Changing a nanobody against a DUF4351 domain-containing protein

The target was a DUF4351 domain-containing protein from Syntrophobacteraceae bacterium CG2_30_61_12.

Target sequence: MPTIAEVLQQEARQQGLQQGLQQGLQQGLVQQARENVLDVLKARFGEVPQALVERVNAVADLASLKVLHRRAIIAESPAAFEQTLELPLD

Starting nanobody, numbered sequentially along the chain: QVQLVESGGGLVQAGGSLRLSCVVSGSIGSLSVLGWYRQAPGKQRELVAAIFWNGRTIYVDSVKGRFTISKDNAKKTVYLQMNSLKPEDTADYFCNLLQAPSGIQSVWGQGTQVTVSS

All structures and outcomes described here were computed predictions, and none was verified by experiment.

The Ala50→Thr/Phe52→Tyr mutant looked, in the model, like a far worse binder than the starting design. Both CDR2 residues had rested against the target's Leu21, with Phe52 also covering its Gly24, and the mutant could not be placed reliably. Added bulk and hydroxyl groups may have suited that close, greasy fit poorly.

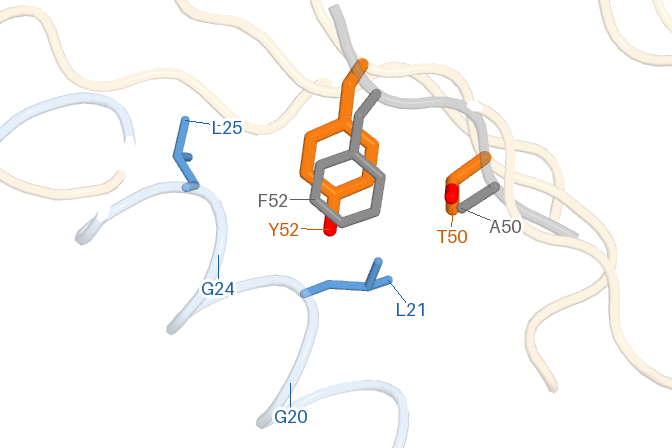
Ala50→Thr/Phe52→Tyr, with old side chains in gray, new ones in orange, and target residues Gly20, Leu21, Gly24 and Leu25 in blue. Only one of the repeated predictions is pictured each time, with dashes for its possible hydrogen bonds; the text goes by what most predictions agree on, which may be fewer bonds.

After Ser102→Arg/Gln105→Arg, the binder was predicted to bind tighter. Neither CDR3 position held a lasting contact before or after, so direct interactions did not explain the gain. The binder's Leu98 did pick up the target's Gln22 and Leu25, perhaps because the loop settled differently. This mutant became the running best.

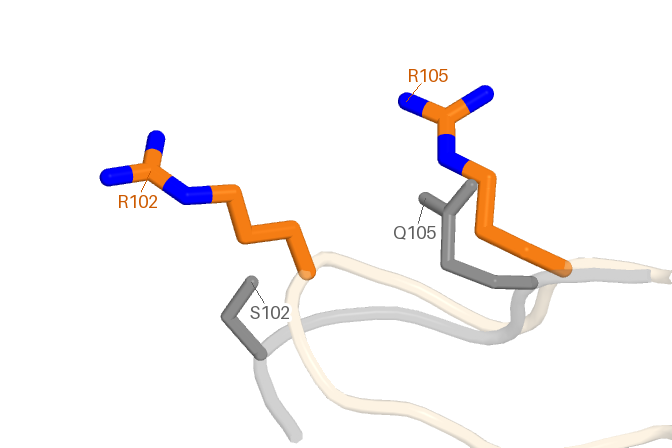
Ser102→Arg/Gln105→Arg, with no target residue near enough to show.

Our model suggested that Ser30→Pro/Arg56→Ser severely hindered recognition of the target. Ser30 in CDR1 had only grazed the target's Gln32, a touch that proline gave up, while position 56 in CDR2 had no stable contact either way. Elsewhere, the binder's Val33 lost its hold on the target's Leu21, which may have mattered more. Neither change was kept.

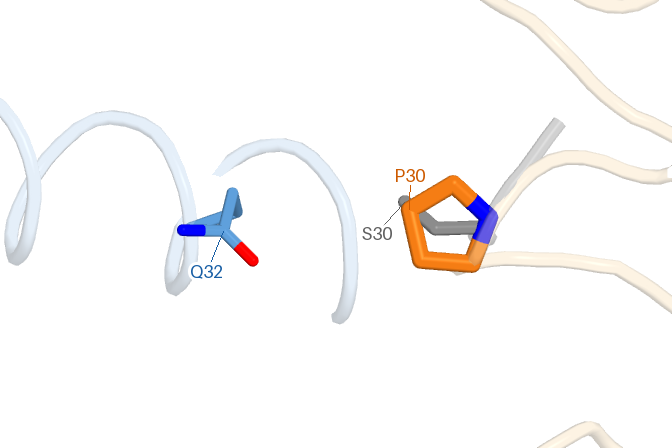
Ser30→Pro beside the target's Gln32.

The Ile58→Phe/Ile104→Asn mutant was predicted to be a much poorer binder than the running best. Ile104 in CDR3 had lain against the target's Leu25 and Gln26, whereas Ile58 in CDR2 merely brushed its Leu17 and Leu21. No dependable arrangement emerged afterward. Polar asparagine could have spoiled a hydrophobic contact, or the larger phenylalanine could have crowded the edge of the site.

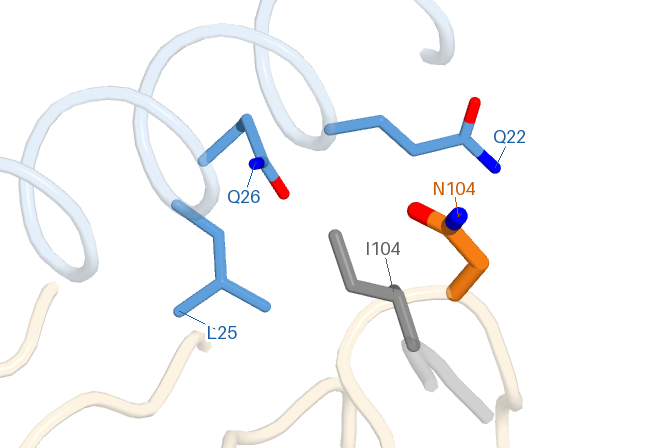
Ile104→Asn with target residues Gln22, Leu25 and Gln26.

After Gln99→Tyr/Ala100→Ile in CDR3, the binder was expected to bind more loosely. Tyrosine skimmed the target's Leu25, as glutamine had. Isoleucine kept alanine's contact with the target's Leu29 and added Leu25, which the binder's Val33 now reached too. However, the binder's Leu98 lost the target's Gln22 and Leu25, so the added bulk may have displaced useful packing.

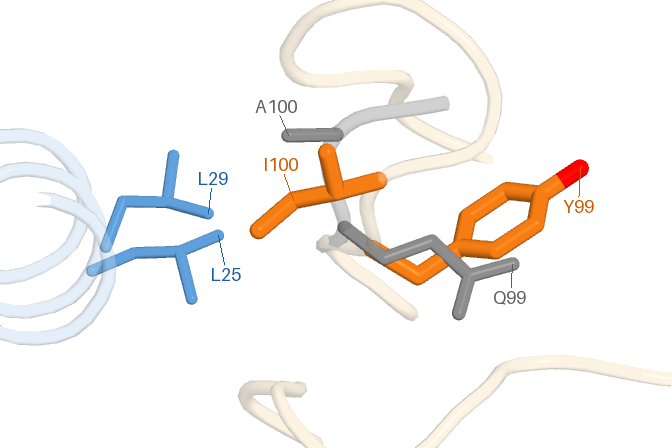
Gln99→Tyr/Ala100→Ile near the target's Leu25 and Leu29.

The model indicated that Leu31→Asp/Leu98→Pro greatly impaired recognition. Leu31 in CDR1 had leaned on the target's Leu29 and Gln32, and Leu98 in CDR3 on its Leu21, Gln22 and Leu25. The mutant had no convincing position on the target. Burying a charge beside leucine is costly, and proline restricts a loop's backbone, so either change could have been responsible.

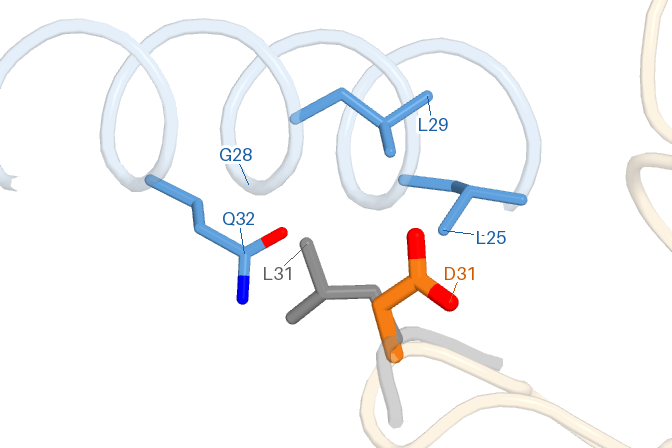
Leu31→Asp, laid onto the earlier design's pose, with target residues Leu25, Gly28, Leu29 and Gln32.

The Ala50→Leu/Ile104→Ser mutant came out of the modelling as a far weaker binder than the running best. Ala50 had fitted against the target's Leu21, and Ile104 against its Leu25 and Gln26, but now the whole placement was uncertain. Leucine may have needed more room than position 50 offered, while serine removed most of the nonpolar surface at 104.

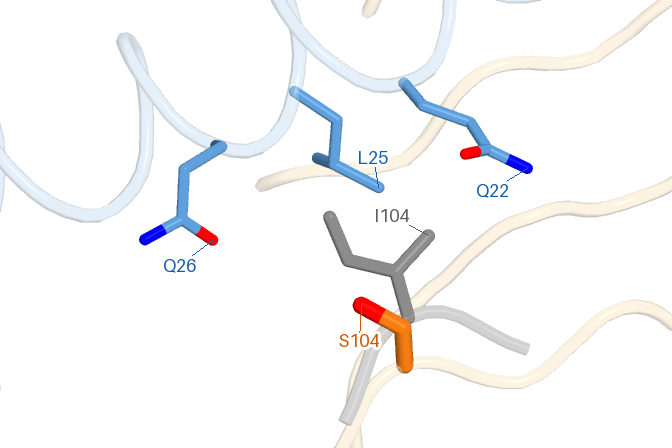
Ile104→Ser, overlaid on the earlier design's pose, beside the target's Gln22, Leu25 and Gln26.

After Phe52→Leu/Ile104→Lys, predicted binding was much looser. The mutant lacked the flat ring that had covered the target's Leu21 and Gly24, carried a charge where isoleucine had met its Leu25, and gave no trustworthy complex. Glycine leaves a shallow hollow on a helix, which phenylalanine plausibly filled better than leucine, though the lysine alone might have caused the loss.

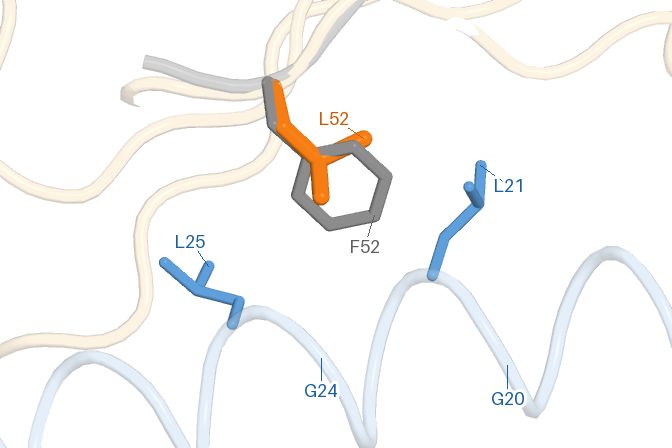
Phe52→Leu, superimposed on the earlier design's pose, with target residues Gly20, Leu21, Gly24 and Leu25.

Our model suggested that Leu31→Ile/Ser32→Ile strongly hindered recognition. Leu31 had engaged the target's Leu29 and Gln32, and Ser32 had lightly touched its Leu25, but the mutant could not be positioned with confidence. Hydrophobicity alone was apparently not enough. Isoleucine branches close to the backbone, and two in a row may have distorted CDR1.

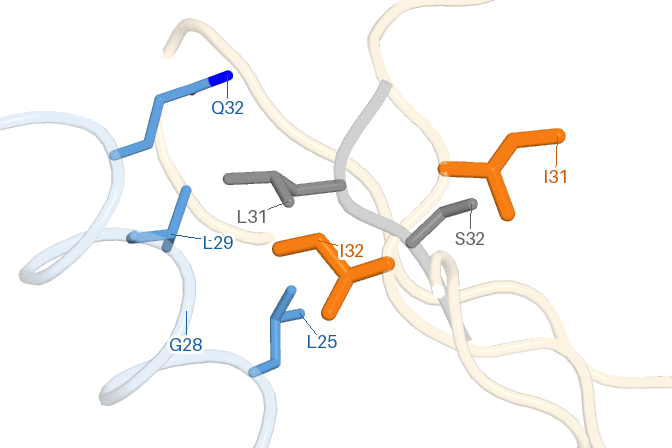
Leu31→Ile/Ser32→Ile, laid onto the earlier design's pose, near the target's Leu25, Gly28, Leu29 and Gln32.

The Leu31→Tyr/Ser32→Lys mutant looked like a far worse binder than the running best in the prediction. Tyr31 kept the target's Gln32 and reached its Gly28 but let go of Leu29, while Lys32, like serine, only grazed the target's Leu25. The binder's Tyr37 and Leu98 also lost the target's Gln18 and Gln22, respectively, suggesting that the larger side chains disturbed the fit beyond CDR1.

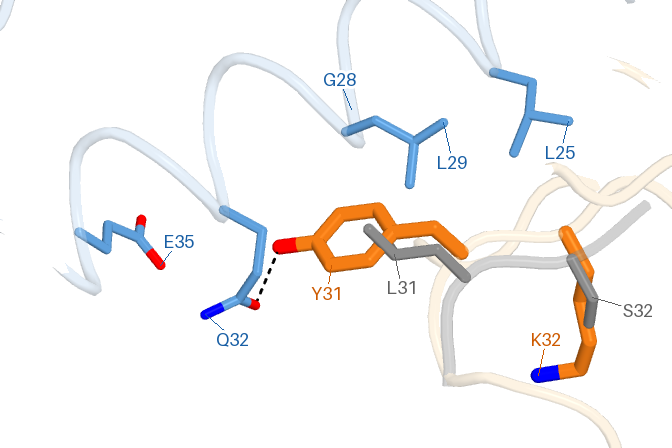
Leu31→Tyr/Ser32→Lys with target residues Leu25, Gly28, Leu29, Gln32 and Glu35.

After Ser30→Pro/Gln99→Tyr, the binder was expected to bind tighter. Proline dropped the faint touch on the target's Gln32, and tyrosine still only brushed its Leu25. The binder's Leu31 gained the target's Gly28, while Leu98 lost the target's Leu25, so any benefit was probably indirect, perhaps through loop shape. Both changes joined the running best. Their earlier setbacks may therefore have come from their partners, Arg56→Ser and Ala100→Ile.

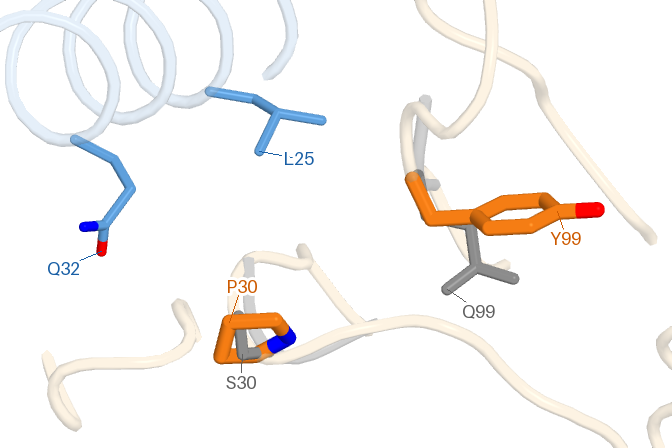
Ser30→Pro/Gln99→Tyr beside the target's Leu25 and Gln32.

The model indicated that Gly55→Asp/Ile58→Thr in CDR2 enhanced recognition. Position 55 still made no lasting contact, and threonine skimmed the target's Leu17 and Leu21 as isoleucine had. The binder's framework residue Val60 now met the target's Leu17, and Ile104 reached the target's Leu29, although Trp53 slipped off the target's Gly24. The smaller threonine may have let the helix settle closer, but its effect could not be separated from the aspartate's. Both were carried forward.

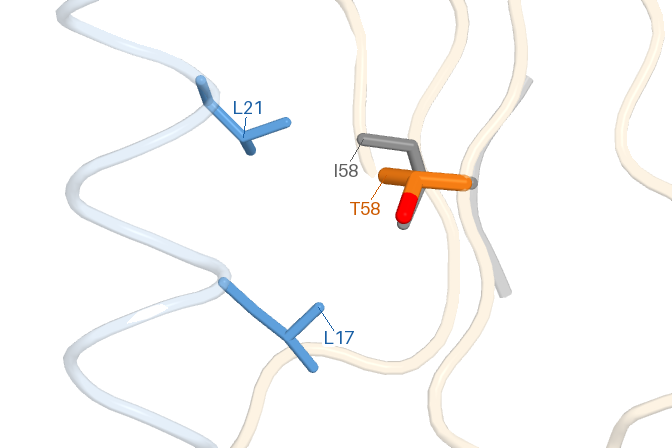
Ile58→Thr near the target's Leu17 and Leu21.

The Ala50→Ile/Arg56→Met mutant was modelled as a much worse binder than the running best. Ala50 had sat against the target's Leu21, and Arg56 by now lightly touched its Gly20. No reliable complex remained. As with threonine and leucine, extra bulk at position 50 was a plausible cause, though removing the arginine could also have contributed.

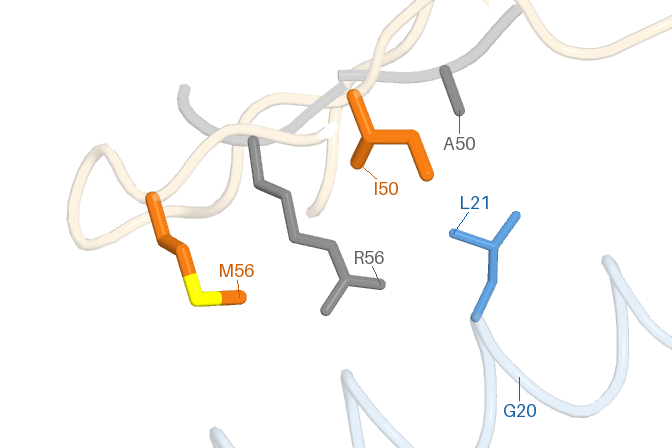
Ala50→Ile/Arg56→Met with target residues Gly20 and Leu21.

After Leu31→Phe/Ser32→Thr, the binder was predicted to bind more loosely. Phenylalanine retained the target's Leu29 and Gln32 but lost Gly28, and threonine kept serine's marginal touch on the target's Leu25. The binder's Ile104 also came away from Leu29. The ring supplied nonpolar surface, but its shape may have matched this end of the site less well than leucine's.

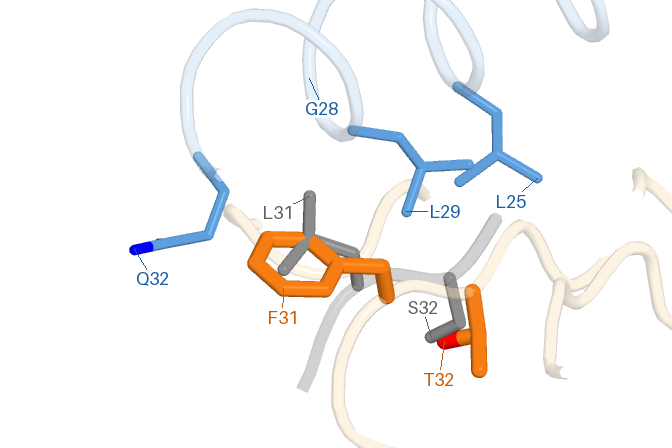
Leu31→Phe/Ser32→Thr beside the target's Leu25, Gly28, Leu29 and Gln32.

Our model suggested that Arg56→Ser/Thr58→Ile hindered recognition. Serine lost arginine's slight contact with the target's Gly20, and the restored isoleucine still only grazed its Leu17 and Leu21. The binder's Val60 parted from Leu17, supporting the idea that threonine at 58 allowed that contact. Yet Arg56→Ser had appeared in a poorer mutant before, so either change might have been costly.

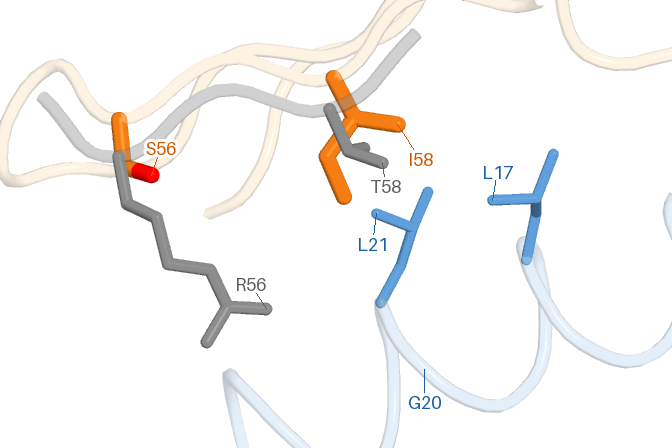
Arg56→Ser/Thr58→Ile near the target's Leu17, Gly20 and Leu21.

The Ala50→Tyr/Ile104→Val mutant looked, in the model, like a far worse binder than the running best. Ala50 had met the target's Leu21, and Ile104 had spanned its Leu25, Gln26 and Leu29, but the mutant found no well-defined placement. Valine only trims isoleucine, so a large ring in alanine's space seemed the likelier problem, although neither change was tested alone.

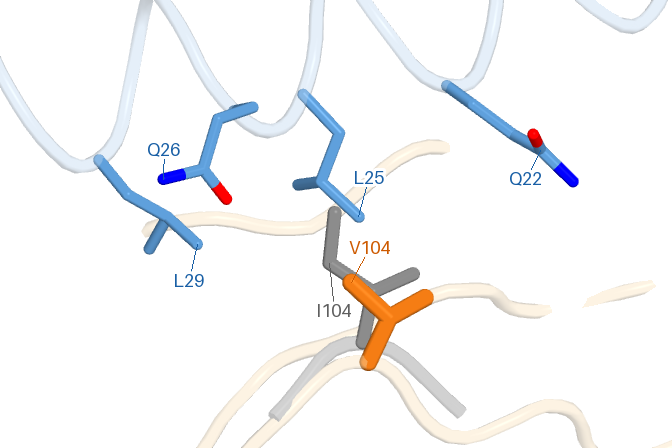
Ile104→Val with target residues Gln22, Leu25, Gln26 and Leu29.

The best design overall carried Ser30→Pro/Gly55→Asp/Ile58→Thr/Gln99→Tyr/Ser102→Arg/Gln105→Arg. It was predicted to be a far better binder than the starting design, with a confidently modelled interface.

Final sequence: QVQLVESGGGLVQAGGSLRLSCVVSGSIGPLSVLGWYRQAPGKQRELVAAIFWNDRTTYVDSVKGRFTISKDNAKKTVYLQMNSLKPEDTADYFCNLLYAPRGIRSVWGQGTQVTVSS

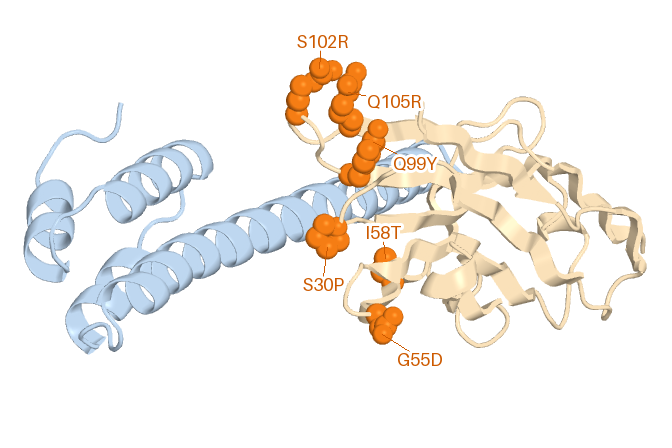
The whole final complex, with the target in pale blue, the binder in pale orange, and side chains that differ from the start as orange spheres.

The predictions favored a closely fitted, mostly nonpolar binder surface along the target's helical stripe of Leu17, Leu21, Leu25 and Leu29. The binder's Val33, Leu47, Ala50, Phe52 and Leu98 gathered around the target's Leu21, with Leu47 and Val60 covering its Leu17. The rings of Phe52 and Trp53 lay over the target's Gly24 and Gly28, while the binder's Leu31, Ala100 and Ile104 met the target's Leu29. At the polar edge, the binder's Tyr37 rested on the target's Gln18, and the target's Gln14 touched the binder's Glu46 and hydrogen-bonded to the Leu47 backbone.

The favored side chains were leucine at 31 and 98, a small alanine at 50 and 100, phenylalanine at 52, isoleucine at 104 and probably arginine at 56, though paired changes left each preference an inference. The predictions argued against adding bulk at the alanines, putting polar or charged groups against the leucine stripe, or assuming that similar hydrophobic residues were interchangeable. The predicted gains came from loop positions with little or no target contact, with the central side chains left as they were.